User: A tyrosine sits amid the binding site on this target, the bacterial ferric uptake regulation protein. What are the starting sequences?

Target: MANTHVKEMKALKEHLGKHQLKLTRQRELILSAFLRQEHITAEAMYHQLAKSDPHLGLATIYRTLNLFCDAGLAQARHFGSQTQYDNITHKGHHDHLICTGCQKIVEFENEEIERLQEEVASKNKFTITTHRLELYGLCSRCRH

Starting binder: RRPARDMREMEQFFERRYEEFMERLRRKYPGEDGAEADEAIERELERAFERLRREFEERRRRRQ

A model of the two together, with the target as the first chain:
């Protein structure tokens, strides 16, 4: 259990060091909780960590989750009134279908979509370093 | 009346303010390096969010 996150902790520490920032105790706490999940909002993180550190504020969580994005450990998604932070450390790349009615998230991977993205980039003389694909709509339950 | 719904409204209200605060703090600490600047920025953000939280809650109570 303690060893499952050593690589991610080291990667975050190296990233922070390049920008002359520190891996504080609060940032370690947030990272440990984040890595146990596939996606989370800042609000949910705040409620989860209240027992572990009741002095941990929402602004610190916002900033730390955005540092994870800069370090390549997380990816932010904006839908409706919320930002969702996806854990991208454990799985291959996943695209998302998001229901605007009930907030259901369906993760998917489609090789043809990936190929078309590369084709567009090549035609425009780009090299893709990362991408996000979010498809917003209504699930079968919500579209009635 | 549900806390999760109130937090969602508060999150949306603060998300735009977060970027505004960060822009101001970047100007206040231009090119400043190290843990001391980082700690100062974090402290200022937390104080700013706490003030906005109180203002947000007062506005909601007024509508009651």

Advisor: The binder lays two helices across that tyrosine, the target's Y62, and its neighbors. All structures and binding effects here are model predictions, and experiments might show otherwise.

User: Binder E11 hydrogen-bonds to target Y62 and lies near the like-charged E43. What does E11F do?

Advisor: It is predicted to improve binding and becomes the running best. F11 packs against target E43, Y46 and L58, probably replacing charge repulsion with nonpolar contact.

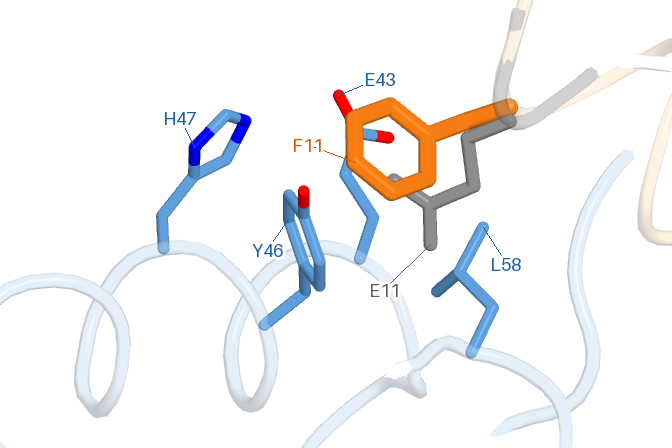
E11F near target E43, Y46 and L58, with the old side chain gray, the new orange and the target blue. Dashes in these pictures mark polar contacts in a single prediction; the description keeps to bonds found in a majority of the models.

User: Binder D38 touches target L21 and forms salt bridges with R27 and R63, while I41 rests on R63. What about D38S with I41L?

Advisor: The pair is predicted to impair binding severely, leaving no reliable pose. Losing the salt bridges may explain it, though I41L could contribute.

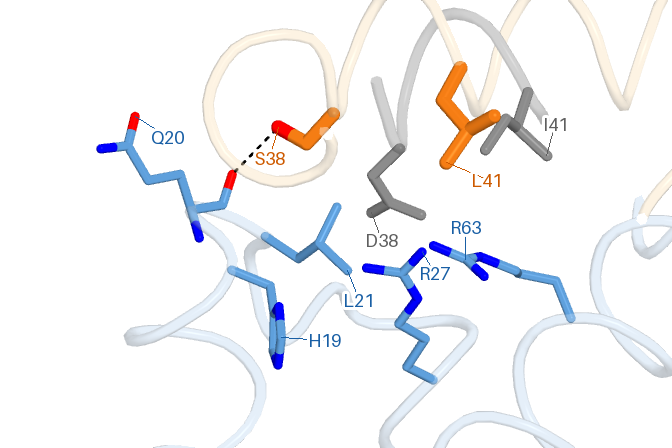
D38S and I41L beside target L21, R27 and R63.

User: Binder F11 and F14 both contact target L58. And F11E with F14D?

Advisor: Predicted binding is greatly impaired, and placement becomes uncertain. Two carboxylates likely suit neither the leucine nor the target's nearby E43.

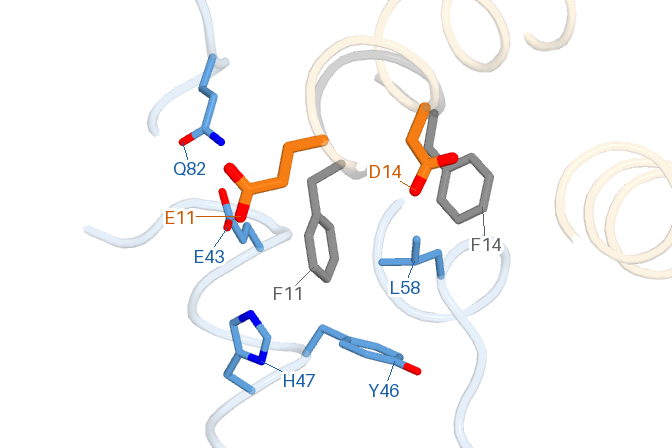
F11E and F14D beside target E43, Y46 and L58.

User: Next, E15R joins D38S. Binder E15 touches target Y62 and Q82 and hydrogen-bonds to T83; D38 pairs with the arginines.

Advisor: This mutant is predicted to impair binding sharply, with no dependable pose. It removes acidic anchors from both helices, so either loss could be responsible.

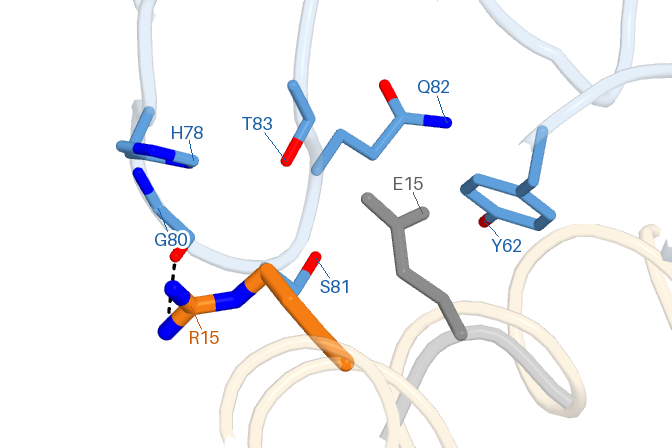
E15R beside target Y62, Q82 and T83.

User: What about F11W and E15P, where the old residues meet target Y46 and T83, respectively?

Advisor: They are predicted to impair binding heavily, and no convincing complex forms. Tryptophan may be too bulky, and proline cannot reproduce the glutamate's hydrogen bonds.

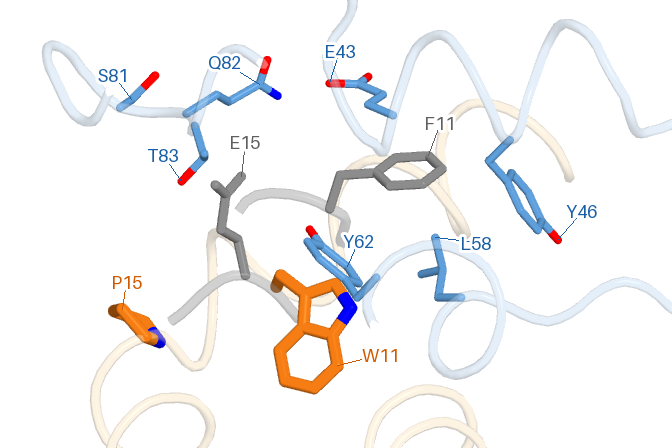
F11W and E15P beside target Y46, L58, Y62 and T83.

User: E15D shortens that same acid, and F49L replaces a ring lying on target L58, A59 and Y62. The result?

Advisor: Together they are predicted to improve binding, and both carry forward. D15 hydrogen-bonds to target Y62 and the T83 backbone, while L49 keeps L58 and A59. The shorter acid may fit better, but its effect is not isolated.

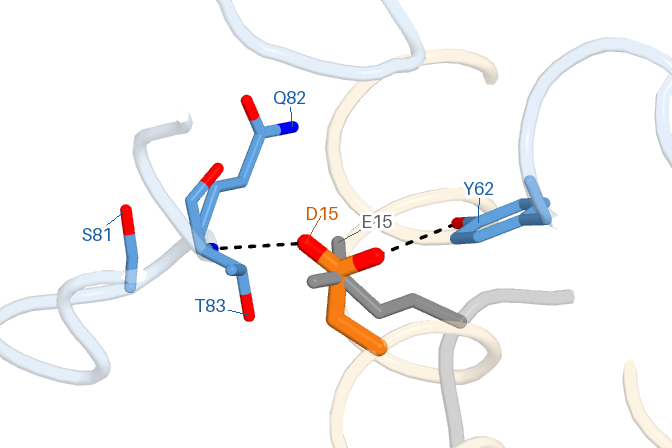
E15D beside target Y62, Q82 and T83.

User: Now F11L, D15G, E19K and L49M. Binder F11 and L49 touch target L58, D15 bonds to Y62 and T83, and E19 grazes N66.

Advisor: Binding is predicted to be badly impaired, with no trustworthy pose. Shrinking the F11 contact or losing D15's bonds could each matter.

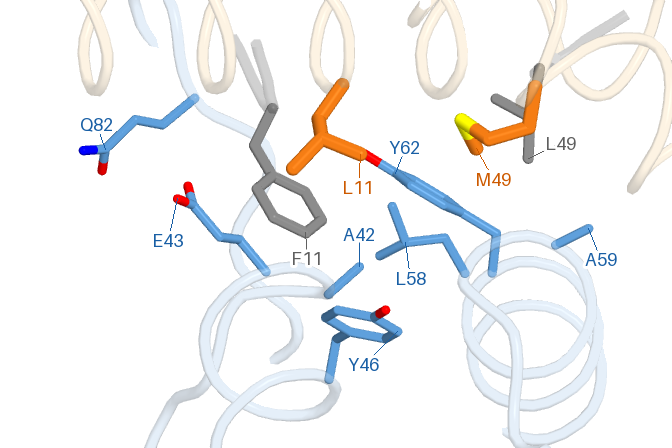
F11L and L49M beside target Y46, L58 and A59.

User: And D15G alone, at the aspartate bonded to target Y62 and T83?

Advisor: By itself it is predicted to impair binding severely, again without a settled pose, so it could account for the previous outcome. Glycine offers no side-chain bonds and may also loosen the helix.

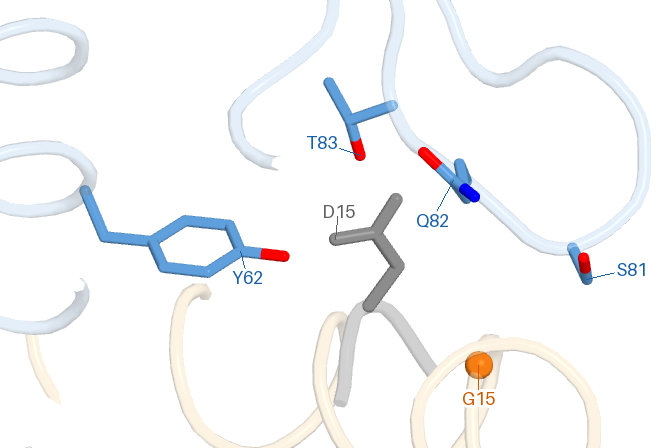
D15G beside target Y62 and T83.

User: Binder Q12 lies against target S81 and Q82, and G34 makes a backbone hydrogen bond with H19. What do Q12E and G34P do?

Advisor: Predicted binding is about unchanged, so neither is kept here. E12 adds a bond to target S81, and P34 trades the backbone bond for contact with Q20, perhaps an even exchange.

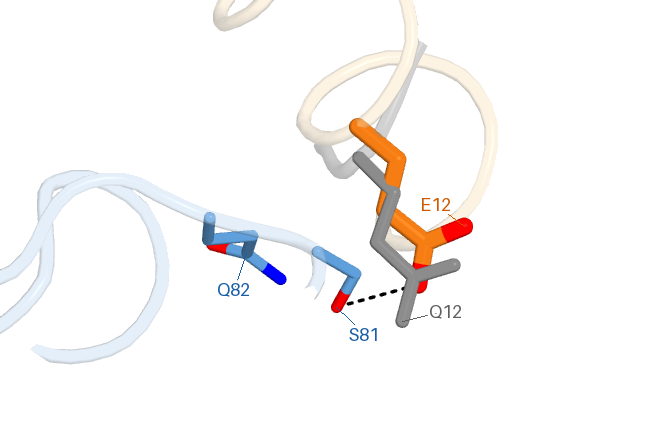
Q12E beside target S81 and Q82.

User: How about Q12T, E19R and D38K? The old residues meet target S81 and Q82, the edge of N66, and the arginine pair, respectively.

Advisor: They are predicted to impair binding greatly. The pose shifts: T12 only brushes its partners, R19 meets target H78 and K38 meets H19. Binder E42 also loses its bonds to target R27 and T60. The arginines plausibly repel the lysine.

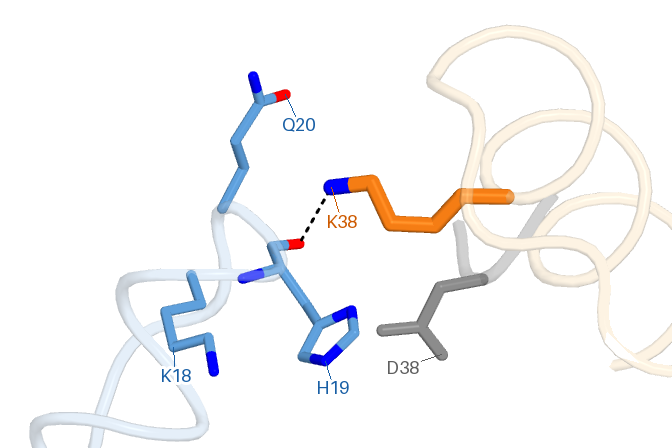
D38K beside target K18, H19 and Q20.

User: Next come F14L, D15M and E46S. Binder F14 now touches target Y62, D15 bonds to Y62 and T83, and E46 skims A59.

Advisor: A large impairment of binding is predicted, with no clear placement. Methionine, like glycine, lacks the carboxylate at position 15, a likely cause among the three.

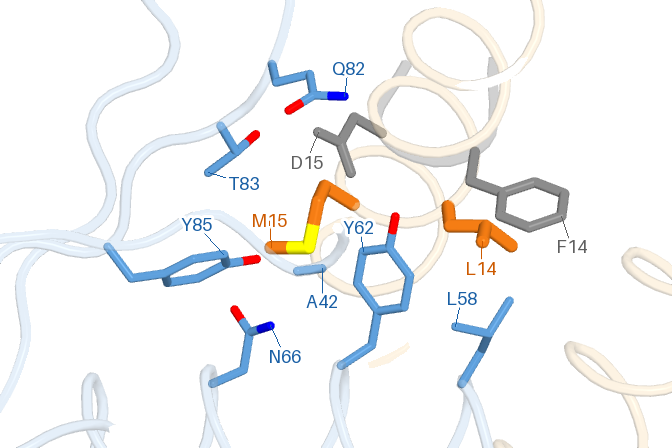
D15M and F14L beside target L58, Y62 and T83.

User: Binder A35 shares a backbone hydrogen bond with target Q20. What of A35G?

Advisor: Predicted binding hardly moves, and the running best stands. The bond persists, presumably because it needs no side chain.

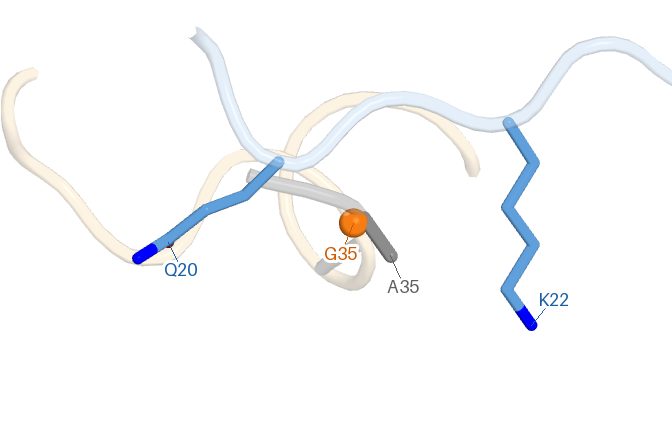
A35G beside target Q20 and K22.

User: And L45P, where the binder's leucine rests on target A59?

Advisor: It is predicted to impair binding drastically, with no credible pose. Proline probably distorts the middle of the second helix, which supports several contacts.

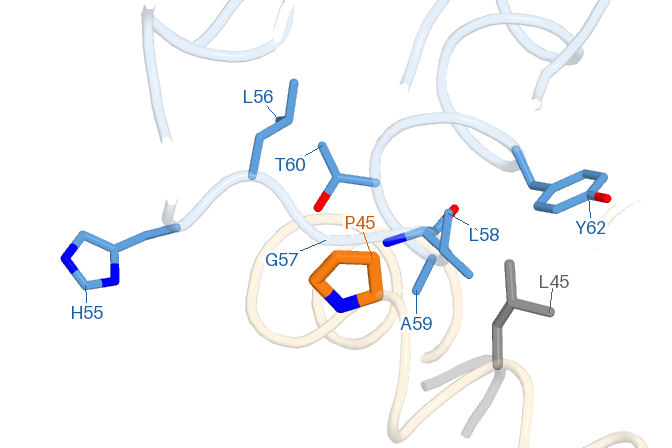
L45P beside target L58, A59 and T60.

User: What about R5E, M7E and G34P? Binder R5 has no lasting contact, M7 touches target Y46, and G34 bonds to the H19 backbone.

Advisor: The trio is predicted to improve binding and becomes the running best. E5 stays free, E7 hydrogen-bonds to target H47 despite the nearby E43, and P34 rests on Q20. Since G34P appeared in a neutral mutant earlier, the glutamates may be helping, though nothing isolates them.

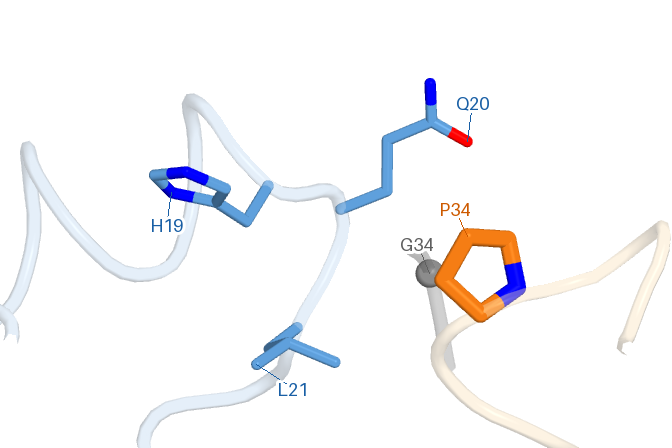
G34P beside target H19, Q20 and L21.

User: Binder Y18 lies on target Y62, and R26 sits near the positive R63. How do Y18I and R26K fare?

Advisor: They are predicted to improve binding, and both stay. I18 still meets target Y62, while K26 hydrogen-bonds to N66 and forms a salt bridge with D70. Exchanging repulsion for attraction may outweigh some lost contacts at binder D15.

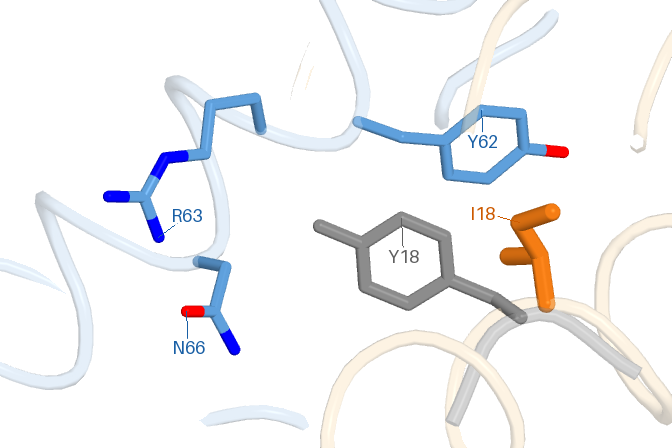
Y18I beside target Y62, R63 and N66.

User: Binder E50 has no steady partner on the target. What does E50A do?

Advisor: Binding is predicted to stay much the same, and the substitution is dropped. Alanine finds no partner either, suggesting a position outside the interface.

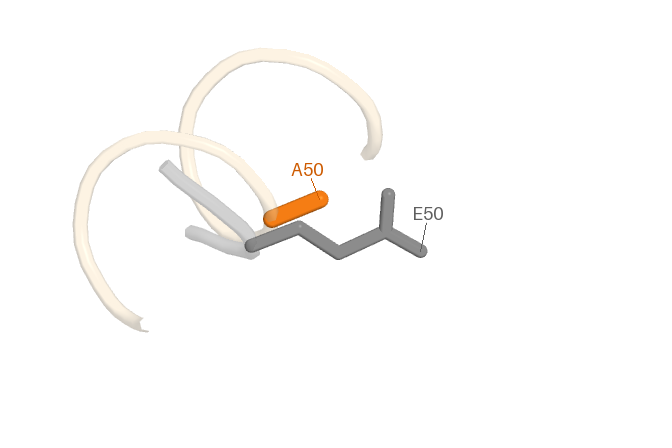
E50A, with no target residue close enough to draw.

User: Binder E19 now hydrogen-bonds to target H78, T83 and Y85, and D38 still pairs with R27 and R63. What about E19L with D38Y?

Advisor: These are predicted to impair binding strongly. L19 touches target T83, and Y38 lies against L21, R27, R63 and L67, but the salt bridges vanish, as does binder E42's to R27. Packing apparently cannot replace that charge pairing, although E19L may share responsibility.

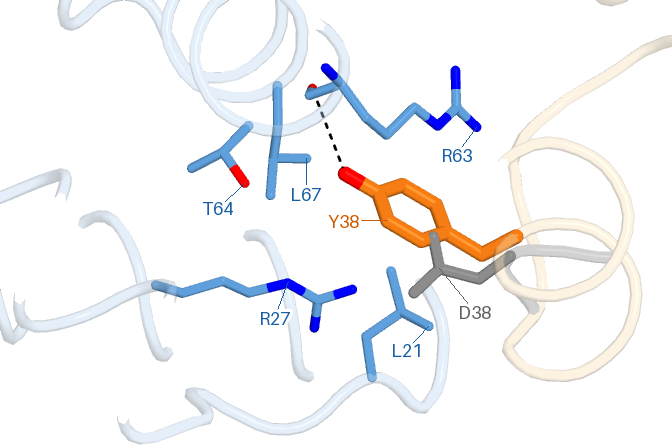
D38Y beside target L21, R27, R63 and L67.

User: And R1S, E19P, M22I and L45V? Binder R1 is free, E19 has those hydrogen bonds, M22 touches target Y62, R63 and N66, and L45 touches A59 and R63.

Advisor: The set is predicted to improve binding and is kept. S1 stays free, P19 lies on target Y62, I22 on Y62 and N66, and V45 on A59. Binder D15 regains a bond to T83, and E23 gains one to N66. Compact side chains may seat the helices better, but the contacts do not explain why proline is tolerated within this helix.

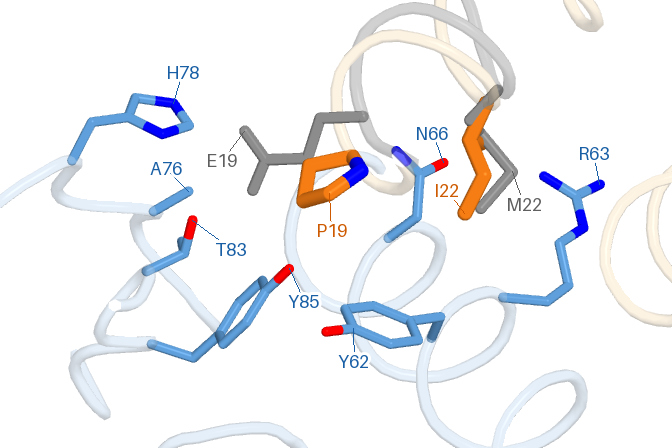
M22I and E19P beside target Y62, N66, H78 and T83.

User: Which design is best overall, and what does this target want?

Advisor: That last mutant, predicted to bind far better than the start, with a confidently modelled interface.

Final binder: SRPAEDEREMFQFFDRRIPEFIERLKRKYPGEDPAEADEAIEREVERALERLRREFEERRRRRQ

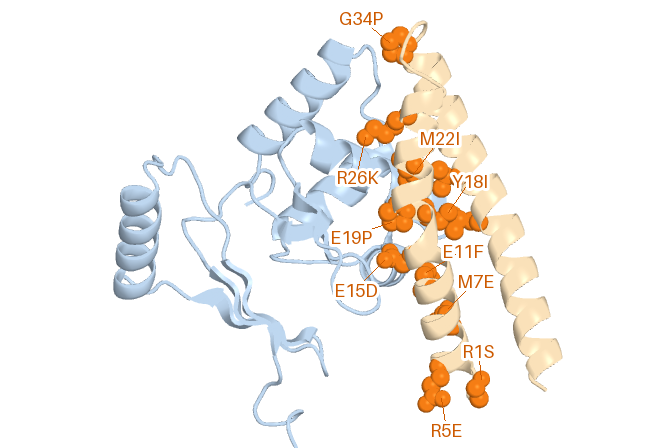
The final complex, target pale blue and binder pale orange, with side chains that differ from the start as orange spheres.

The predictions favor a nonpolar core: phenylalanine at binder position 11 against target Y46 and L58, supported by F14, compact side chains at 18, 19 and 22 around target Y62, and V45 and L49 over target A59.

They also favor polar anchors around that core: a short acid at binder 15 for target Y62 and T83, acids at 38 and 42 for the target's arginines, and lysine at 26 for target D70. Binder positions 35 and 50 appear tolerant.

They disfavor an acid at 11, glycine at 15 and proline at 45. Every mutant lacking D38 also fares much worse, although each carries other substitutions too.